Substitutions in a nanobody against a cyanobacterial rhodanese

The starting design was a 112-residue nanobody (VHH) modelled against a rhodanese from Cyanobacteriota. All structures and binding effects described here were computed, not measured.

Target: MNLSSINVQELEVILREENPEIQLIDVREEREADIAFLPQFQLFPLSQYEQWSDKIKTVFKPELETIVICHHGIRSANMCQWLISQGFTKVKNVSGGINAYAVYIDSSIPRY

Starting design: EVQLVESGGGLVQAGGSLRLSCVASGIDFEFVNMAWYRQPPGNERDWVATIGSSGTLKADSVKGRFTVSRDNAKNTLYLQMNSLEPEDTATYYCWDNLDKIWGQGTLVTVSS

Modelled complex:
Amino acid sequence: MNLSSINVQELEVILREENPEIQLIDVREEREADIAFLPQFQLFPLSQYEQWSDKIKTVFKPELETIVICHHGIRSANMCQWLISQGFTKVKNVSGGINAYAVYIDSSIPRY
Amino acid sequence: EVQLVESGGGLVQAGGSLRLSCVASGIDFEFVNMAWYRQPPGNERDWVATIGSSGTLKADSVKGRFTVSRDNAKNTLYLQMNSLEPEDTATYYCWDNLDKIWGQGTLVTVSS
């Protein structure tokens, strides 16, 4: 299956809408989120996979649109593929990650 | 069905402390990322802090002064606010990130 993605301009619109049927997952580590964080996202650090992986469908609904972000879009693309394997049907990766969001949408967000 | 009720706001002198509470019902509290936001008079809501299953994130403006915690047995989120400044004056809101549900807010006024 081809991996779906959205750009940061589309993400900005989604963040303003606060739609409860769109699920937002950030897979960066807590140390990265301490530097820069989009608070609309739920943080699920990949290093903590063993703590949350068997609970993912308890927290999130596989039938709802799910958008995944990381720093540059690579870790989140891998997470998207894993979510698809878990039965999620509407999974999208944020192209360029929070770094692209800082560059193109909100320059007040620190880059690292 | 999901309800968030904040309490603990009030009038406090600069340098003082307050502890806010948010009692949640209708959610699986243990795994949901919960957050505090605040809205200063005449301004937009600003993110204050987020607590996940294993860690916390705080805005730079409150680091070292505010601590977010939770008691999963009581479905209660806390915000301990120390060394309060007049700039901390705001209505404080509890937020369920997953369901996009806001509480009704509790007013904190910090006098100089």

Numbering runs sequentially along each chain, without an antibody scheme. The binder sat across the target's strand at Q42 and L43, held by N33 of CDR1, while F31 rested on a nearby helix. CDR2 and framework W47 surrounded target F37. CDR3 covered the target's P39 to F41 loop and reached V59, F60 and P20. Each variant was made from the current lead, initially this design, and compared with it.

Variant 1. F31->V + L57->R changed two hydrophobic residues: F31 in CDR1 had packed against target K55 and V59, and L57 in CDR2 against target A33, D34 and F37. Placed in the current lead, the pair seemed strongly unfavorable to predicted binding. No reliable pose emerged. Valine may have been too short to reach the helix, but the two effects could not be separated.

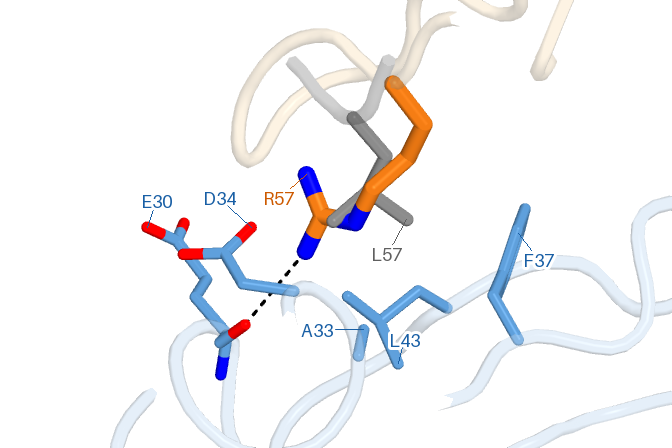
L57->R near target A33, D34 and F37, with the old side chain gray, the new one orange and target residues blue. Dashes in these pictures mark polar contacts in a single prediction; the text follows the consensus of the predictions, so the two can differ.

Variant 2. N33->L replaced the CDR1 asparagine that lay against target Q42, hydrogen-bonding to it through the binder's main chain and also to the backbone of target L43. With leucine, the binder likely ranked far below the current lead. Its placement was uncertain. Leucine is close to asparagine in size, but its side chain cannot hydrogen-bond, which probably mattered beside an exposed strand.

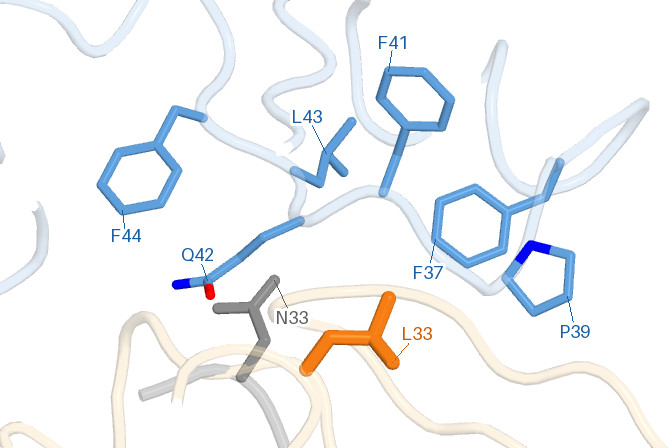
N33->L beside target F41, Q42 and L43.

Variant 3. G55->K + L57->N altered CDR2, where G55 had only grazed target E30 and L57 had covered target A33, D34 and F37. Following these substitutions, predicted binding was sharply reduced. The complex could not be modelled with confidence. The short, polar asparagine may have covered F37 poorly, although lysine could also have contributed.

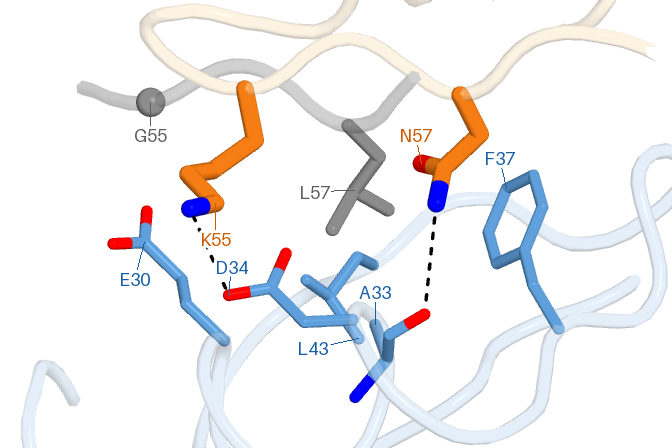
G55->K + L57->N near target E30, D34 and F37.

Variant 4. N33->M returned to the CDR1 residue bonded to target Q42 and L43. This variant showed much poorer predicted binding, with no dependable pose. Flexible methionine did no better than branched leucine, suggesting that the strand needed a polar partner.

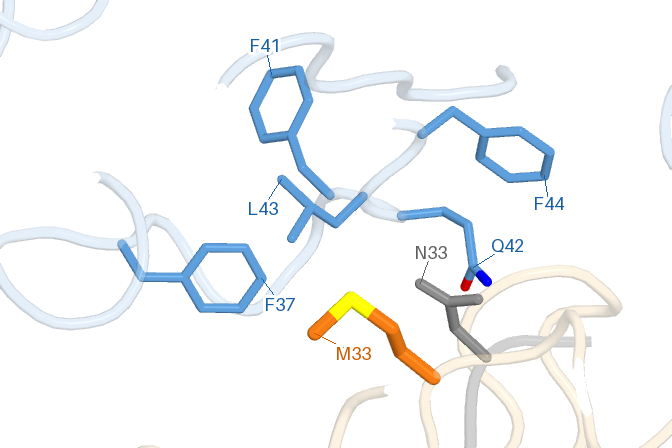
N33->M beside target Q42, L43 and F44.

Variant 5. L57->F put an aromatic ring at the CDR2 position touching target A33, D34 and F37. It seemed inconsequential for predicted binding and was not kept. The ring retained those neighbors and added target E30 and L43. However, binder N33 and N97 lost backbone partners at target L43 and P39, respectively, and binder W95 left target Q40. Gains and losses may have cancelled.

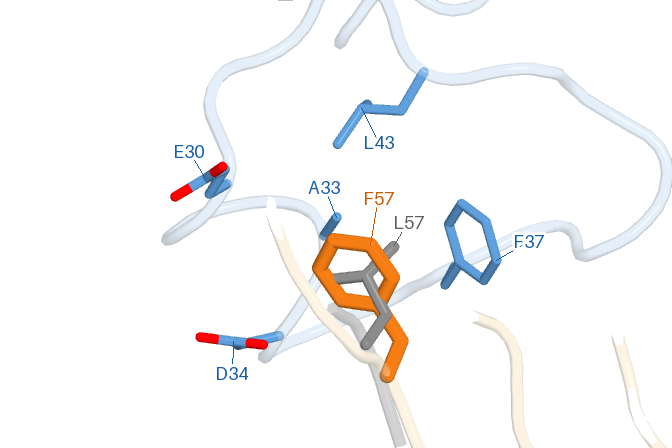
L57->F among target E30, A33, D34, F37 and L43.

Variant 6. G55->D + L57->N again changed the CDR2 glycine near target E30 and the leucine on target A33, D34 and F37. With this pair, the binder likely ranked far below the current lead, and no clear pose was found. Aspartate might have repelled E30. Yet opposite charges at 55 had now fared alike, casting suspicion on the shared asparagine, which was never tried alone.

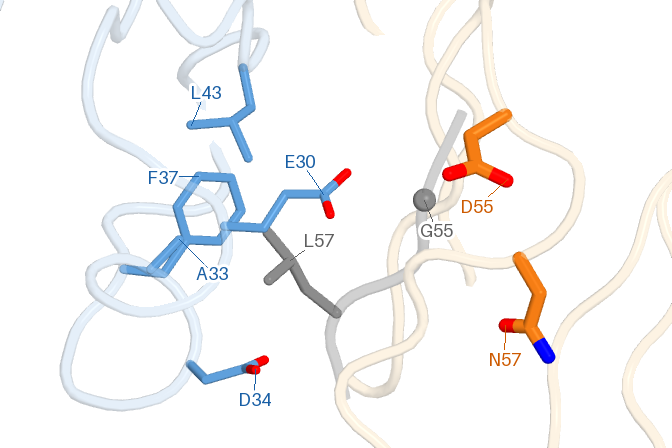
G55->D + L57->N, overlaid on the earlier pose, near target E30, D34 and F37.

Variant 7. S54->E + N97->E introduced two acids. S54 in CDR2 had hydrogen-bonded to target Q48, while N97 in CDR3 had bonded to the backbone of target P39, Q40 and F41 and touched Q42. Afterwards, predicted binding was greatly reduced, leaving no trustworthy pose. Either glutamate could have been responsible, since one would lie near acidic target E30 and the other against a loop with little room for a long, charged group.

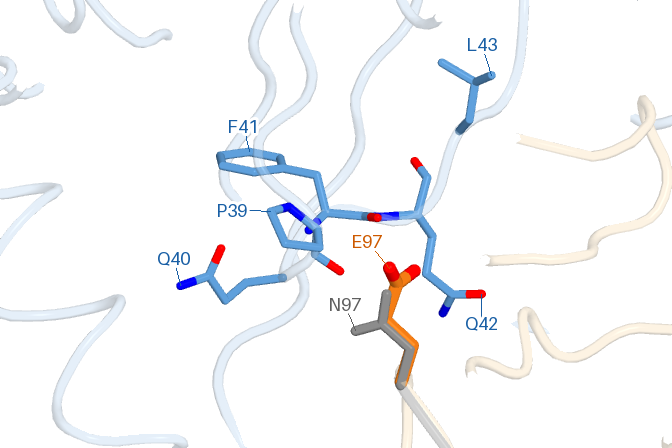
N97->E, overlaid on the earlier pose, beside target P39, Q40, F41 and Q42.

Variant 8. L98->F enlarged the CDR3 residue resting on target V59 and F60. The variant showed far poorer predicted binding, and its position was unresolved. Although phenylalanine kept the site hydrophobic, its rigid ring perhaps did not fit.

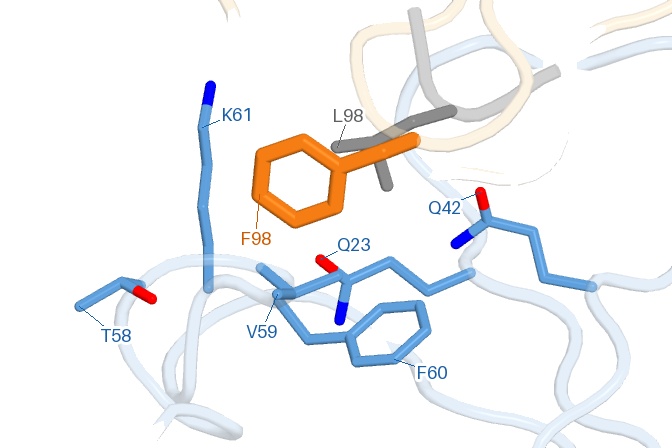
L98->F near target Q42, V59 and F60.

Variant 9. V32->H changed a CDR1 residue that had just brushed target Q42. Histidine seemed highly unfavorable to predicted binding, giving no convincing pose. So light a contact did not explain the result; the polar ring may have disturbed the loop carrying binder N33.

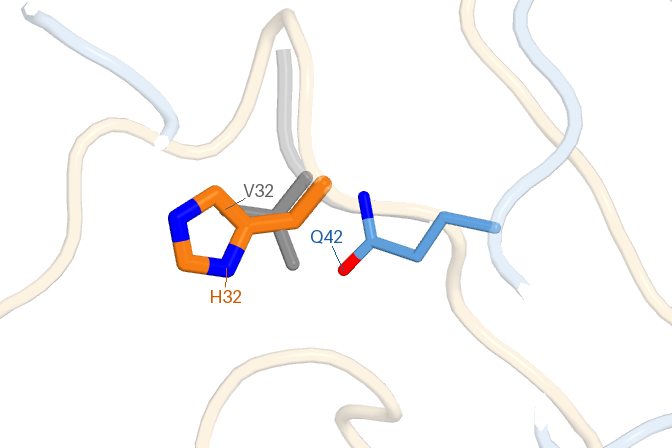
V32->H beside target Q42.

Variant 10. N97->M removed the CDR3 amide that bonded to the target backbone from P39 to F41. With methionine, the binder likely ranked far below the current lead. Its pose was uncertain. A long side chain may have been hard to accommodate against this loop, with nothing to offset the lost hydrogen bonds.

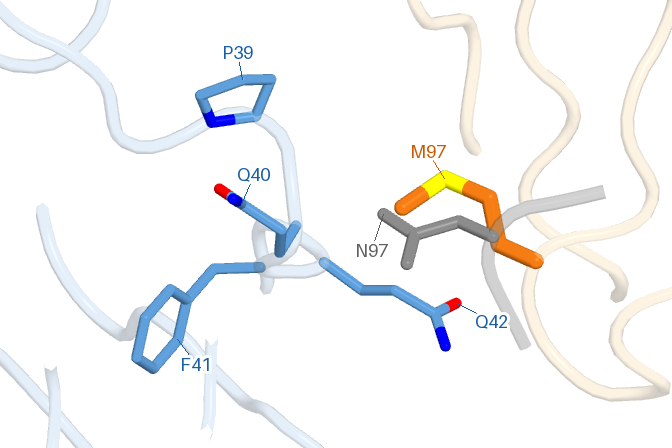
N97->M beside target P39, Q40, F41 and Q42.

Variant 11. D28->N neutralized a CDR1 residue at the fringe of the interface, in faint contact with target T58. Following this substitution, predicted binding was reduced, though less severely than with methionine at 97. No reliable pose was obtained. The shape had hardly changed, so the charge may have mattered, but the contacts did not show how.

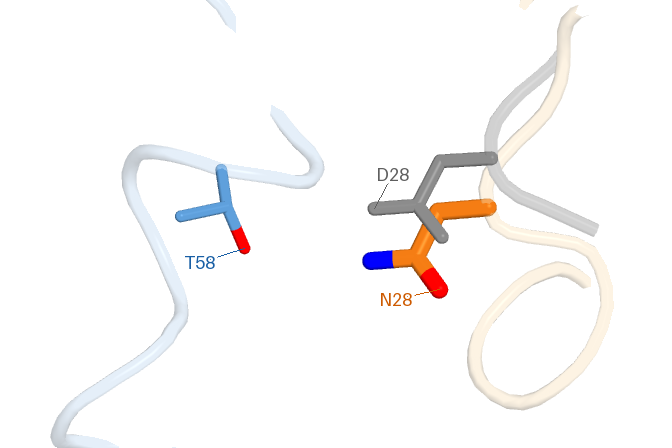
D28->N near target T58.

Variant 12. S54->R replaced the CDR2 serine hydrogen-bonded to target Q48. This variant showed much poorer predicted binding and could not be placed with confidence. Despite the acidic target E30 nearby, arginine was probably too large for the site.

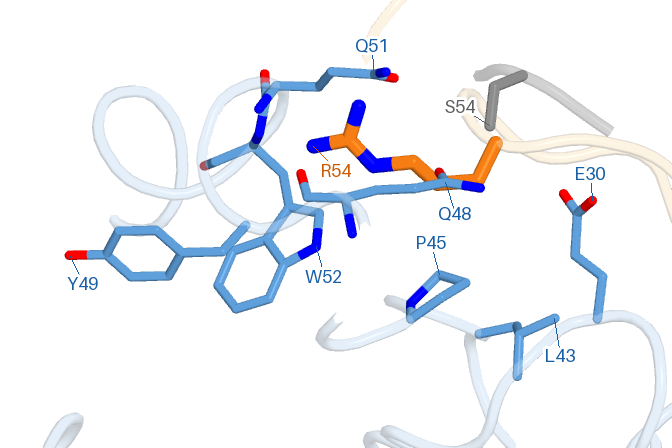
S54->R, overlaid on the earlier pose, near target E30, P45 and Q48.

Variant 13. V32->I added one carbon to the CDR1 residue skimming target Q42. The variant showed essentially unchanged predicted binding and was not carried forward. Isoleucine lightly touched target Q42 and V59. Unlike histidine, it preserved valine's branched, nonpolar character, which apparently sufficed.

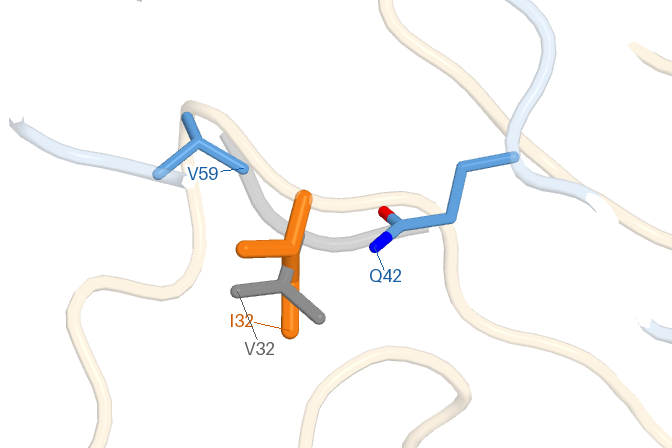
V32->I near target Q42 and V59.

Variant 14. F31->M + N97->P changed the CDR1 ring on target K55 and V59 and the CDR3 amide bonded to the target's P39 to F41 loop. With both, the binder likely ranked far above the current lead, and it became the new lead. M31 kept the helix contacts, while P97 packed on target Q40 without the former hydrogen bonds. Binder N33 switched from the backbone of target L43 to that of F41, L98 moved from target V59 to Q42, K100 gained target E18, and S54 lost target Q48. Compact proline may have stiffened CDR3, and methionine may have adapted better to the helix, but neither could be credited alone. Evidently the amide at 97 was dispensable in this combination.

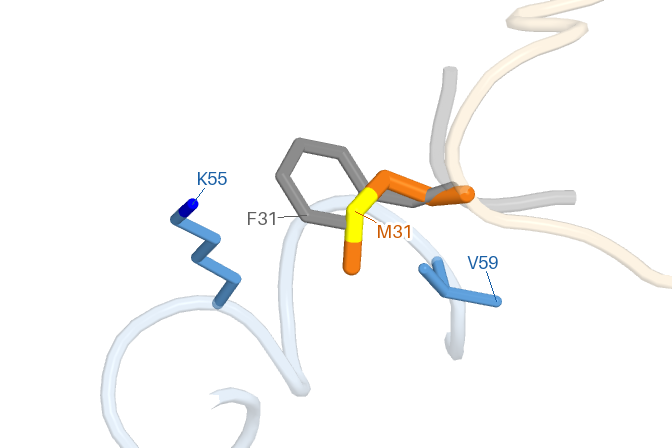
F31->M against target K55 and V59.

Variant 15. L98->D put a charge on the CDR3 residue now lying against target Q42 and F60. Following this substitution, predicted binding fell steeply, and no credible pose remained. Burying a carboxylate beside F60 would probably be costly. Together with the phenylalanine result, this suggested that both size and hydrophobicity mattered.

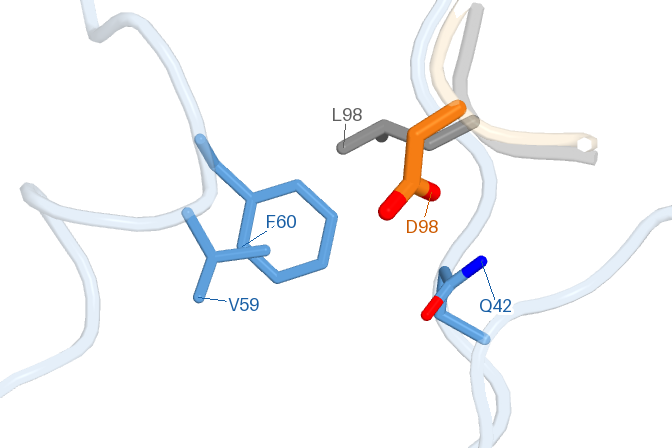
L98->D, overlaid on the earlier pose, near target Q42, V59 and F60.

Variant 16. G55->I gave a side chain to the CDR2 glycine, whose backbone by now hydrogen-bonded to target E30. The variant showed better predicted binding and became the current lead. Isoleucine packed against target E30, L43 and P45, plausibly filling space that glycine had left empty. Binder N33 returned from the backbone of target F41 to that of L43, S54 traded target E30 for Q48, and the backbone of binder T56 bonded to E30. The earlier losses involving 55 were therefore unlikely to reflect a simple lack of room.

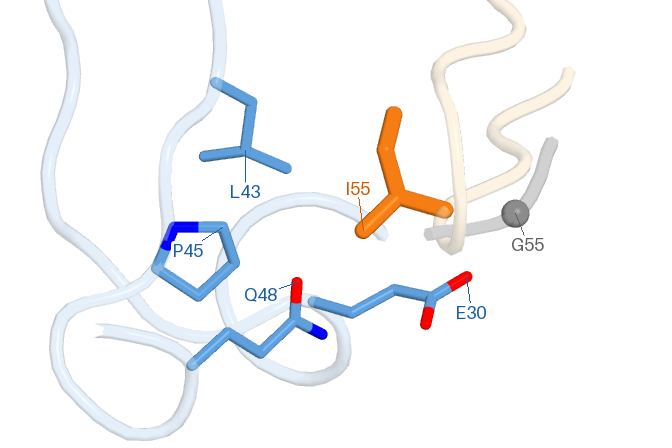
G55->I among target E30, L43, P45 and Q48.

Variant 17. L57->R, this time alone, replaced the CDR2 leucine on target A33, D34 and F37. Placed in the current lead, it seemed favorable to predicted binding and was kept. Arginine packed on F37 and hydrogen-bonded to the backbone of target A33, so it probably offered both nonpolar cover and a polar tip. In CDR1, D28 bonded to target T58, M31 reached target F44, and V32 settled on target Q42. Framework Y37 lost target P39, while binder W47 and T50 left target F37. The contrast with variant 1 could have reflected either the valine at 31 there or the substitutions adopted since.

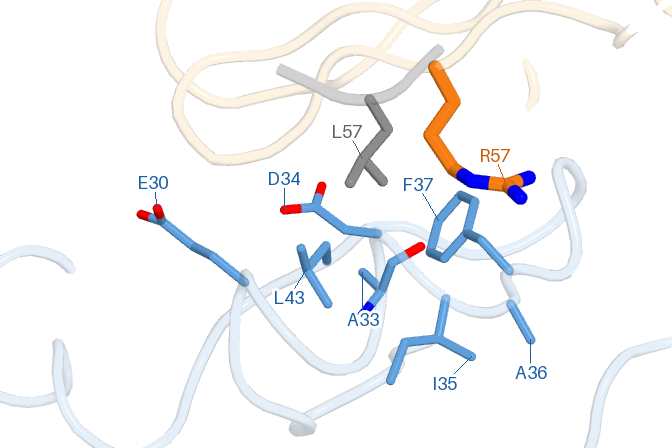
L57->R near target A33, D34 and F37.

The best design overall carried F31->M + G55->I + L57->R + N97->P. It ranked far above the start in predicted binding, with a confidently modelled interface in which I55 now lay on target F37.

Final design: EVQLVESGGGLVQAGGSLRLSCVASGIDFEMVNMAWYRQPPGNERDWVATIGSSITRKADSVKGRFTVSRDNAKNTLYLQMNSLEPEDTATYYCWDPLDKIWGQGTLVTVSS

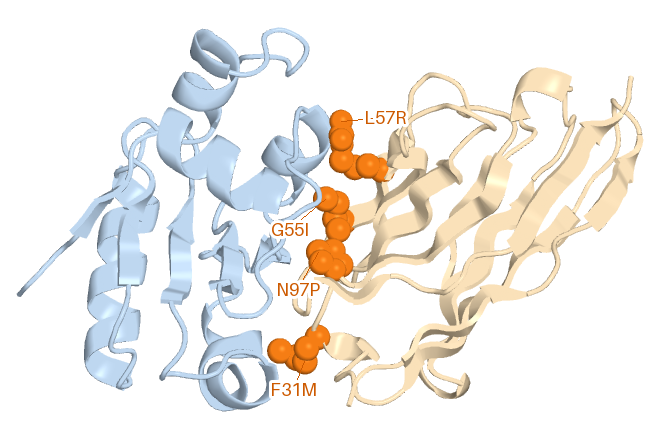
The final complex, with the target pale blue, the binder pale orange and side chains differing from the start as orange spheres.

For this target, the predictions favor a polar anchor surrounded by closely fitted packing. Binder N33 supplies the anchor, bonding to the target from F41 to L43, with valine or isoleucine beside it at 32. Leucine at 98 suits target Q42, V59 and F60. Methionine at 31, on target F44, K55 and V59, is favored jointly with proline at 97, on target Q40. In CDR2, the predictions prefer small, polar serine at 54 facing target Q48, hydrophobic isoleucine at 55, and at 57 a side chain long enough to cover target F37, ideally arginine reaching the A33 backbone. Binder D28 at target T58, W47 and W95 at target P39, and K100 and W102 at target E18 complete the interface.

The predictions disfavor hydrophobic replacements at binder position 33, histidine at 32, arginine at 54, methionine at 97, a ring or an acid at 98, and neutralizing D28. Valine at 31, asparagine at 57, charges at 55 and glutamate at 54 or 97 deserve caution, although each was tried only alongside another substitution.